Antibody Fv replacements against an Escherichia coli LprI family protein

The starting design is an antibody Fv that sits on a mostly helical surface of an Escherichia coli protein from the LprI lysozyme inhibitor family, possibly a single domain of it. All structures and binding changes here are computed predictions, not observations.

Target sequence: RMAFANADSDLSTVWSKLTPAKKKDLLPSQRQWIKTKDAMCGKVSMQGTDAEVKKMVDCQTQMTLSRIAFLRKQ

Starting design: VH: EVQLQESGPGLVKPSQSLSLTCTVTGYSITIRYNWNWLRQLPGNKLEWMGYISFDGKINYNPSLKRRISITRDTSKNQFFLQLNSVTTEDTATYYCARVETLTDDRMDYWGQGTSVTVSS VL: DIQMTQTTSSLSASLGDRVTISCRASQDIDKFLNWYQQKPDGTVKLLIYYTSELHSGVPSRFSGSGSGTDYSLTISNLDQDDIATYFCQQYDSSPFTFGGGTKLEIK

Structure prediction before any mutation:
């Protein structure tokens, strides 16, 4: 859970440092990315078995780390 | 579950300062989001007052003429509103709210609201 | 500041009805518009963001549409739980500004 919170905070930081014009250009892809992430991983939840929660959290974390890498190249 | 709860005095005298606390449970205010204050004036007039962001940056509504201060205590997971030199026109229900900023700005969790009357 | 206008301040309808609430902006806001529900006890919830995107957990009988300066919220199959005041809010430019609200009553 801590690894996802760190990745989530890092994503917010990278996003917040983009210029307003760049954010506007990227907004449609950002909306789509969130929808894709939640569809693939399941929405963040503590519901389910420990294994199910861990699988969801690991998926969410990896997709978030990939998005950070993409945004840093913009 | 994320919850926001306003607290503070319900009655403030004119020319004094209004001070409110928002206590956040279920999420750390330092991870993400902008942490906002709003008020509802008589006649259903909702007014955005300002925010403190997850990284500590502050943004205020220009209409409050630098009477406003928003601060936080990250160890208690709380953020605060101070409104100075109040008049009866500051009588309102005050809300704290979390604003998503990673895509479209939107207030996805609100506190219950707390009524504040400014009266002698 | 961008001014948001909801010309209908109150609206009366029957259970099962379909109602539409209008909102106008003083300038083009490029669909950067949210809808909120305020219950009689004062609690507020997000319904819709970006004109037509349904917030998580909101029933699909709520929908939004519009572009430019003219926007609307539609509530189908009205339920007793829909007694509330509905606010539009723009986020195209700072400061965030709200419409004056439309109070929905069930007759």
């Amino acid at each position: 859970r801590m690894a996802f919170a760190n990745a989530d905070s890092d994503l917010s930081t990278v996003w917040s440092k983009l210029t307003p014009a760049k954010k506007k250009d990227l907004l449609p892809s950002q909306r789509q990315w969130i929808k894709t992430k939640d569809a693939m991983c399941g929405k963040v939840s503590m519901q389910g078995t420990d294994a199910e929660v861990k699988k969801m959290v690991d998926c969410q974390t990896q997709m978030t780390l990939s998005r950070i890498a993409f945004l840093r190249k913009q | 579950e994320v919850q926001l709860q306003e607290s503070g005095p319900g009655l403030v005298k004119p020319s004094q300062s209004l001070s409110l606390t928002c206590t956040v449970t279920g999420y750390s205010i330092t991870i993400r989001y902008n942490w906002n204050w709003l008020r509802q004036l008589p006649g259903n007039k909702l007014e955005w007052m300002g925010y403190i962001s997850f990284d500590g940056k502050i943004n205020y509504n220009p209409s409050l003429k630098r009477r406003i201060s928003i601060t936080r205590d990250t160890s208690k997971n709380q953020f605060f509103l101070q409104l100075n030199s109040v008049t009866t026109e500051d009588t309102a229900t005050y809300y704290c709210a979390r604003v998503e900023t990673l895509t479209d700005d939107r207030m996805d969790y609100w506190g219950q609201g707390t009524s504040v009357t400014v009266s002698s | 500041d961008i001014q948001m206008t909801q010309t209908t301040s109150s609206l009366s309808a029957s259970l099962g009805d379909r109602v539409t609430i209008s909102c106008r902006a003083s300038q083009d806001i490029d669909k950067f518009l949210n809808w909120y529900q305020q219950k009689p006890d004062g609690t507020v919830k997000l319904l819709i963001y970006y004109t037509s995107e349904l917030h998580s957990g909101v029933p699909s009988r709520f929908s939004g549409s519009g572009s430019g300066t003219d926007y609307s919220l539609t509530i189908s199959n009205l339920d007793q739980d829909d007694i509330a005041t509905y606010f539009c809010q723009q986020y195209d430019s700072s400061p965030f500004t709200f419409g004056g609200g439309t109070k929905l009553e069930i007759k």

Numbering is sequential along each chain. Binder residues are marked heavy or light, and the rest belong to the target. In CDR-H1, heavy I31 meets S9 and heavy R32 forms a salt bridge with D8, while heavy F54 of CDR-H2 lies against S12 and T13. CDR-H3, from heavy T101 to heavy D104, spans L11, W15, Q30, R31 and I34. Light F32 rests on L27, light Y50 on R31, and light E53 and light S56 reach K35 and K43. Each mutant is built on and compared with the reference, the best design so far.

After light E53S, predicted binding is on par with that of the reference. This CDR-L2 glutamate pairs with K35, whereas serine keeps no steady contact. The salt bridge seems dispensable, perhaps because water competes well for these charges.

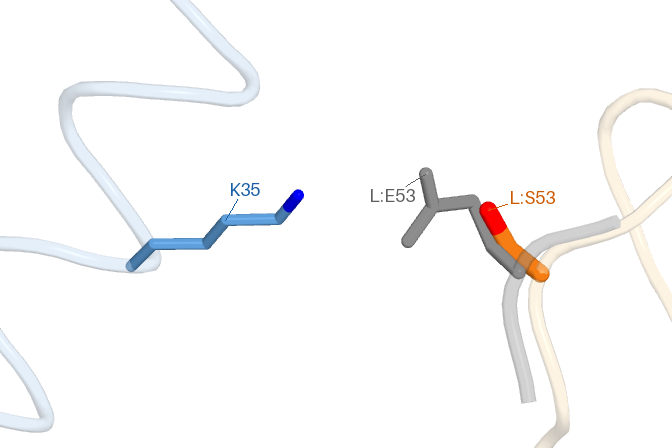
Light E53S beside target K35, with the old side chain gray, the new one orange and the target's residues blue. Dashes in these pictures mark polar contacts in a single prediction; only those that persist from model to model count as bonds in the text.

Together, heavy F54Y and heavy D104G sharply reduce predicted affinity. The mutant cannot be placed reliably, so its contacts are unknown. Tyrosine adds a hydroxyl to the ring over S12 and T13, and glycine removes the side chain that packs and forms a salt bridge with R31. This pair alone cannot show which matters.

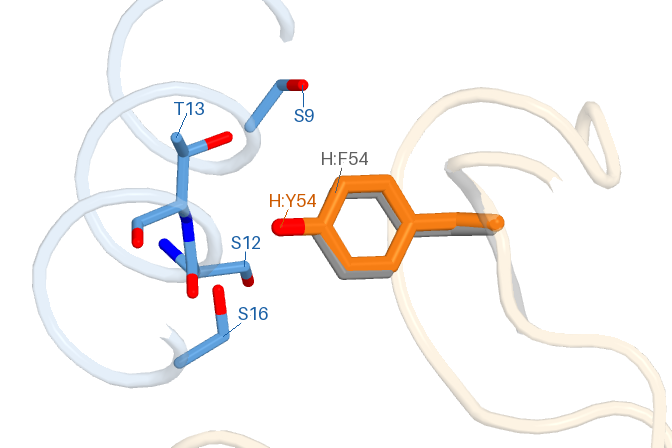
Heavy F54Y near target S9, S12, T13 and S16, with the mutant laid onto the reference pose.

Should the binder carry light Y50L, its affinity is expected to hold steady. Leucine packs against R31 as tyrosine does, suggesting that an aromatic ring is not essential in this part of CDR-L2. Elsewhere, light F32 gains contact with K24 and heavy D104 stops packing on R31.

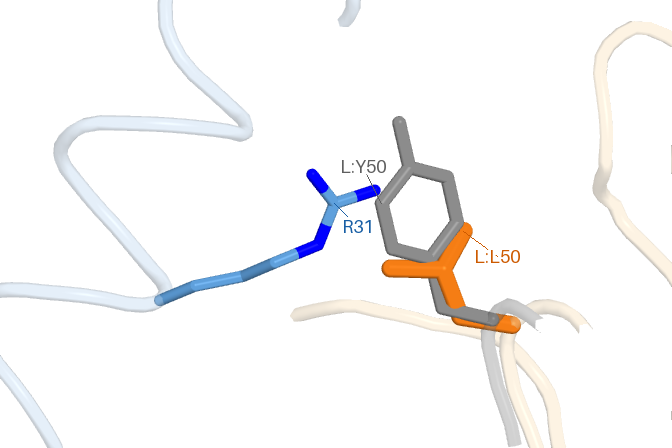
Light Y50L next to target R31.

In the heavy R32L mutant, the modelled hold on the target is much weaker. Arginine lies along D8 and S12 and pairs its charge with D8. Leucine is shorter and uncharged, and no dependable pose emerges. This salt bridge probably helps anchor CDR-H1.

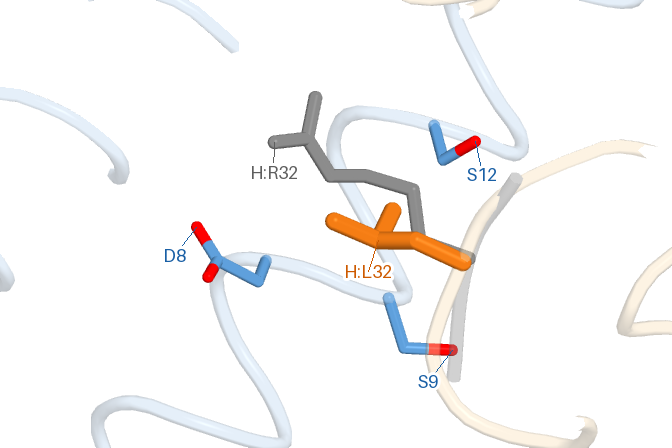
Heavy R32L with target D8, S9 and S12.

Heavy T101A with light S56Y appears highly detrimental to predicted binding. In the reference, heavy T101 hydrogen-bonds to W15 through its backbone, and light S56 to K43 in a target loop. The mutant's placement is uncertain. Alanine may alter the shape of CDR-H3, or tyrosine may be too bulky, but the effects cannot be separated.

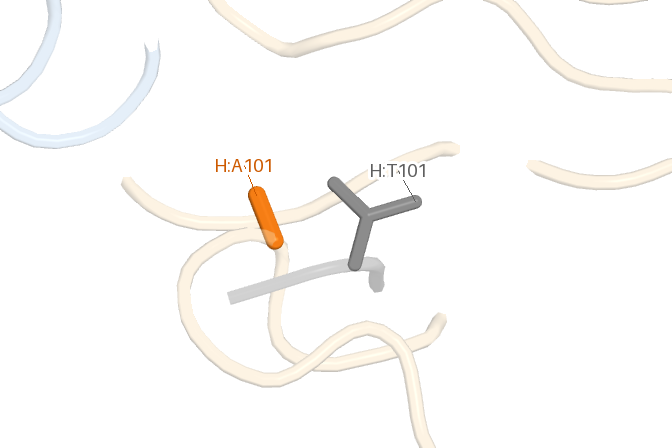
Heavy T101A, with no target residue close enough to be drawn.

With heavy F54Y alone, computed binding matches that of the reference. Tyrosine still packs on S12 and trades packing on T13 for hydrogen bonds to its side chain and backbone, while light F32 picks up K24. The new bonds may only repay the cost of taking the hydroxyl out of water. This points to heavy D104G as the likely cause of the earlier pair's loss.

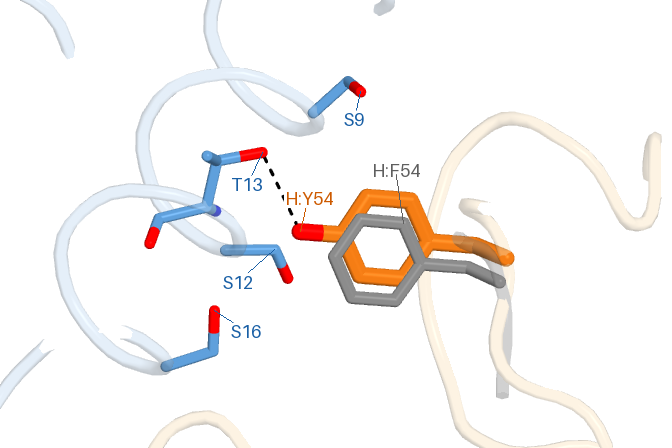
Heavy F54Y among target S9, S12, T13 and S16.

The heavy T103V replacement reduces predicted affinity. Valine has nearly the shape of threonine and packs against the same Q30, R31 and I34, so the contacts do not explain the drop. The hydroxyl may suit these partly polar surroundings or support the loop.

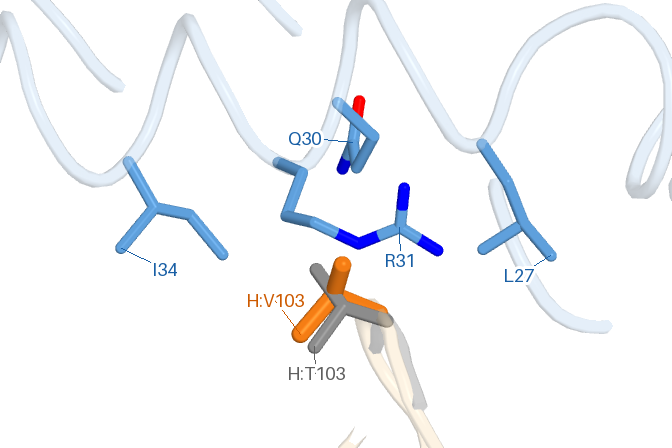
Heavy T103V facing target L27, Q30, R31 and I34.

If the binder carries light D30E, its predicted affinity stays about level. The CDR-L1 aspartate has no lasting target contact, and the longer glutamate only grazes K24, which light F32 also now touches. An acid this marginal seems to add little.

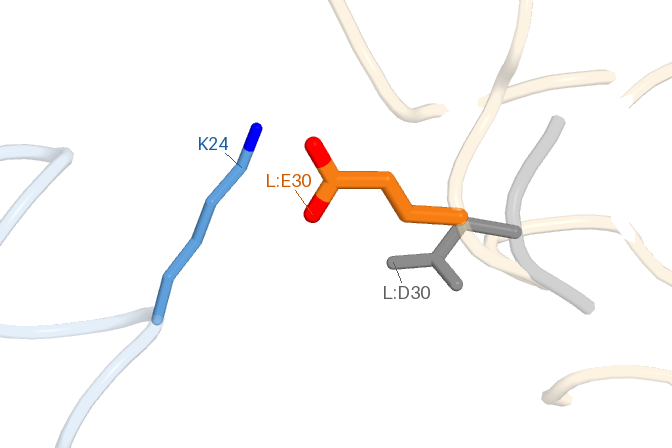
Light D30E near target K24.

In the heavy D104E mutant, the predicted hold on the target is far weaker. Glutamate keeps the salt bridge with R31 but no longer packs against it. That packing also disappears with light Y50L at no evident cost, so it is an incomplete explanation. Charge alone is apparently insufficient, and the shorter reach of aspartate may set the proper spacing for CDR-H3.

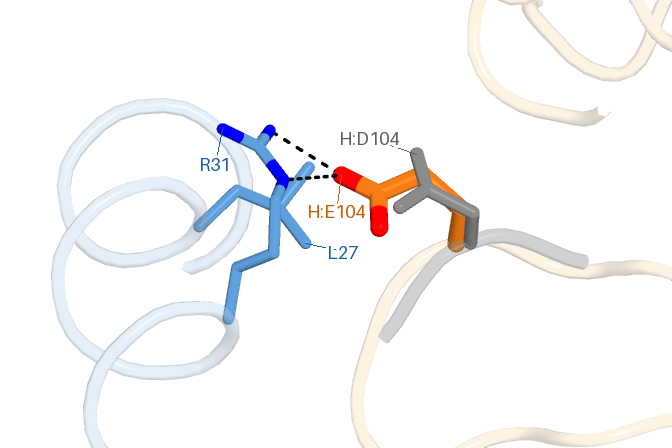
Heavy D104E with target L27 and R31.

Heavy L102V with light F32E appears inconsequential for predicted binding. Valine keeps the packing on L11 and the backbone hydrogen bond to Q30, but touches S12 in place of W15. Glutamate exchanges the ring's contact with L27 for a salt bridge to K24, and heavy T103 loses R31. Both replacements may be neutral, or they may offset each other.

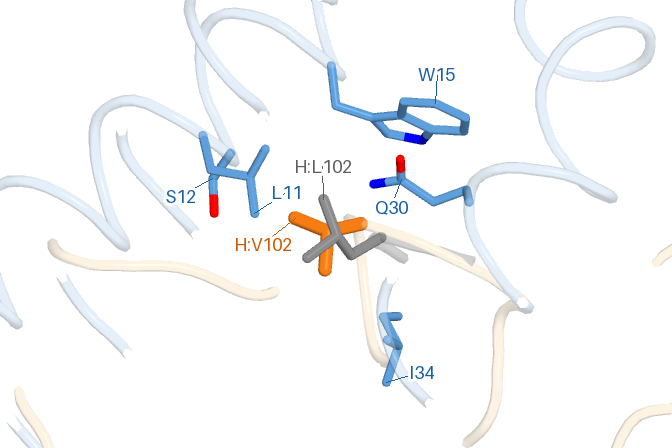
Heavy L102V amid target L11, S12, W15, Q30 and I34.

After heavy L102Y and heavy D104Q, predicted binding is far worse than that of the reference. No trustworthy pose is found. Tyrosine may crowd the space leucine occupies by L11 and W15, and glutamine lacks the charge to pair with R31. Given the other results at heavy position 104, tyrosine need not be responsible.

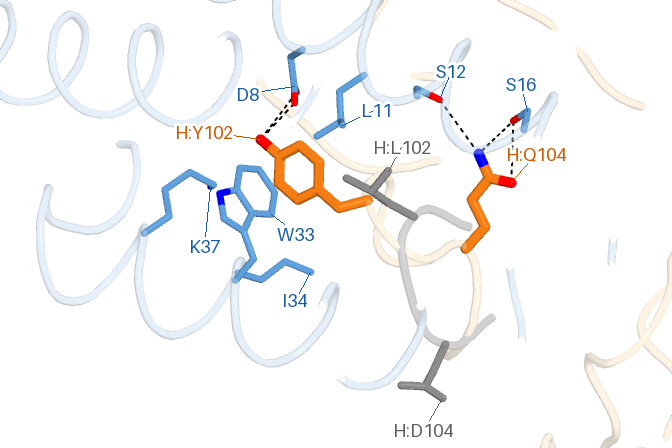
Heavy L102Y and heavy D104Q with target D8, L11, S12, S16, W33, I34 and K37.

Combined, heavy I31L and heavy T103L greatly reduce computed affinity. The mutant has no well-defined position on the target. Both replacements remove a side chain that branches next to the backbone, one against S9 and the other against Q30, R31 and I34. Losing the threonine hydroxyl would fit the heavy T103V result, though either replacement could contribute.

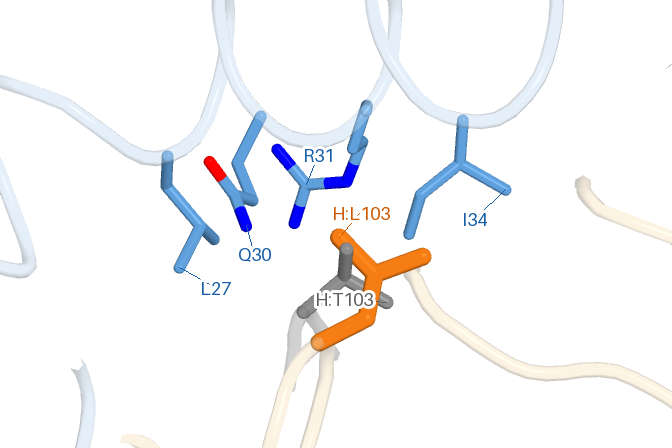
Heavy T103L beside target L27, Q30, R31 and I34.

Should the binder carry heavy L102V and light Y50F, its affinity is predicted to rise. Valine again shifts from W15 to S12 while retaining L11 and the backbone bond to Q30, and phenylalanine packs on R31 like tyrosine. Heavy T101 swaps its backbone bond to W15 for a hydrogen bond to S12, heavy T103 leaves Q30 and R31, and light F32 gains K24. CDR-H3 may be settling into a better fit, but neither replacement can be credited alone. This mutant becomes the reference, and both are carried forward.

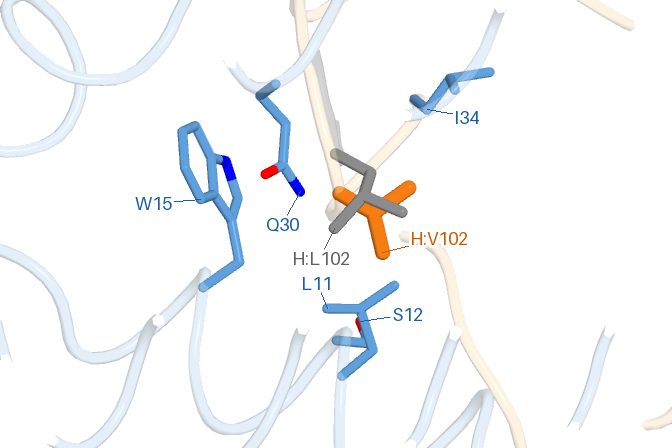
Heavy L102V surrounded by target L11, S12, W15, Q30 and I34.

With heavy F54Y and light F50Y, the modelled hold is weaker than that of the new reference. Heavy Y54 again hydrogen-bonds to T13, and light Y50 still packs on R31. Heavy I31 moves its packing from S9 to A5, and heavy R32 loses S12. Since heavy F54Y is neutral in the starting design, the restored hydroxyl at light position 50 is a plausible cause, though it is not tested separately here.

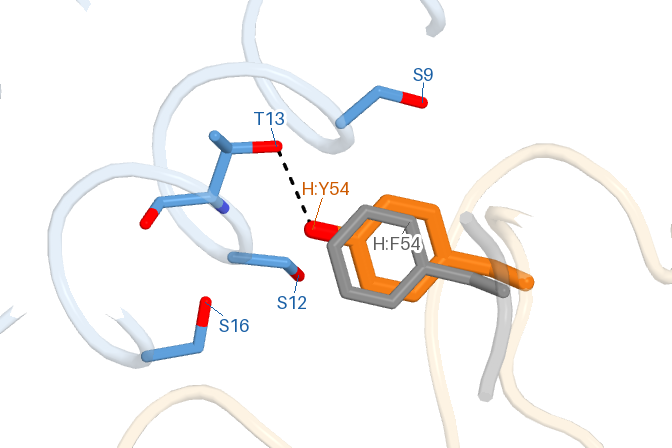
Heavy F54Y over target S9, S12, T13 and S16.

Heavy I31N with heavy Y33H appears very detrimental to predicted binding. Asparagine keeps the backbone hydrogen bond to S9 but loses isoleucine's packing there. Histidine, like tyrosine, only brushes S12. Such modest contact changes hardly explain so large a loss, and either original residue may help shape CDR-H1.

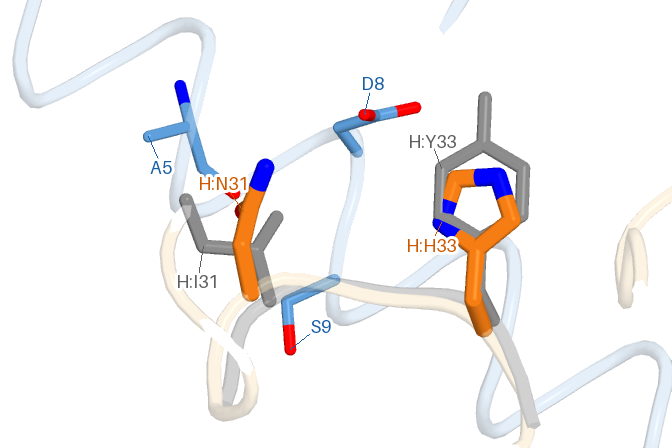
Heavy I31N and heavy Y33H near target A5, D8 and S9.

After heavy V102Q, predicted binding is better than that of the reference. Glutamine preserves valine's packing on L11 and S12 and the backbone bond to Q30, and adds hydrogen bonds to S12 and to the side chain and backbone of D8. Heavy R32 stops packing on D8 but keeps its salt bridge. The amide probably reaches polar partners that valine cannot satisfy. This replacement is carried forward.

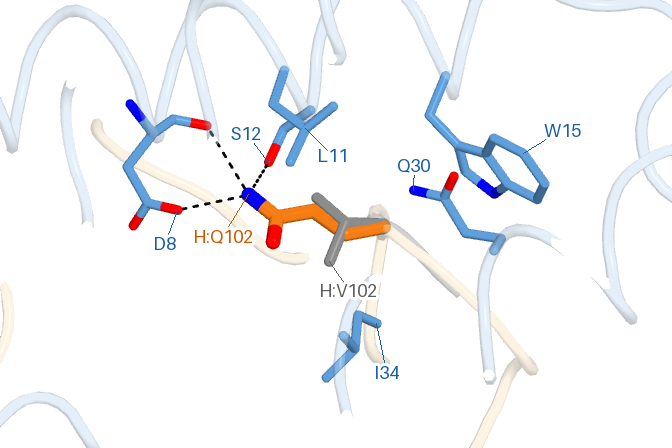
Heavy V102Q with target D8, L11, S12, W15, Q30 and I34.

That mutant is the best overall, differing from the start by heavy L102Q and light Y50F. Its predicted binding is far better than the starting design's, and its interface is modelled with confidence. In it, light D92 of CDR-L3 also engages K24 through a salt bridge and a backbone hydrogen bond.

Final design: VH: EVQLQESGPGLVKPSQSLSLTCTVTGYSITIRYNWNWLRQLPGNKLEWMGYISFDGKINYNPSLKRRISITRDTSKNQFFLQLNSVTTEDTATYYCARVETQTDDRMDYWGQGTSVTVSS VL: DIQMTQTTSSLSASLGDRVTISCRASQDIDKFLNWYQQKPDGTVKLLIYFTSELHSGVPSRFSGSGSGTDYSLTISNLDQDDIATYFCQQYDSSPFTFGGGTKLEIK

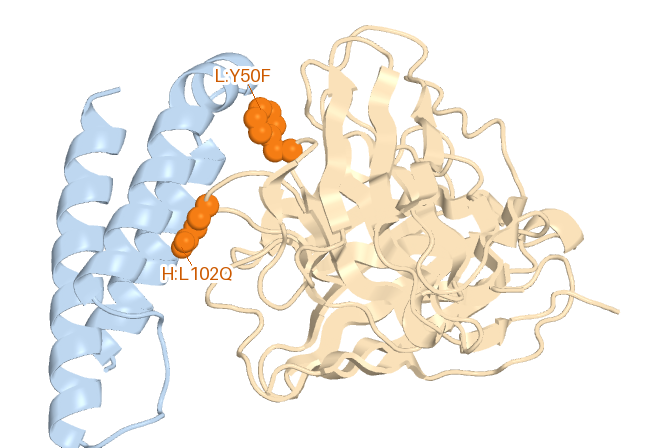
The whole final complex, with the target pale blue, the binder pale orange and the side chains that differ from the start as orange spheres.

The predictions favor a binder that engages D8, L11 and S12 on one side and Q30, R31 and I34 on the other. They prefer arginine at heavy 32 against D8, the short acid aspartate at heavy 104 against R31, and threonine over valine at heavy 103. At heavy 102 they favor glutamine, which both packs and hydrogen-bonds. Phenylalanine suits light 50 beside R31, although its separate benefit is unproven, and heavy 54 accepts either phenylalanine or tyrosine in the starting design. Heavy I31, heavy Y33 and heavy T101 are prudent to keep, though they are changed only in pairs. The salt bridge to K35 and a longer acid at light 30 seem to offer little. The changes to avoid are removing the charge at heavy 32, lengthening or neutralizing heavy 104, and making heavy 103 purely hydrophobic.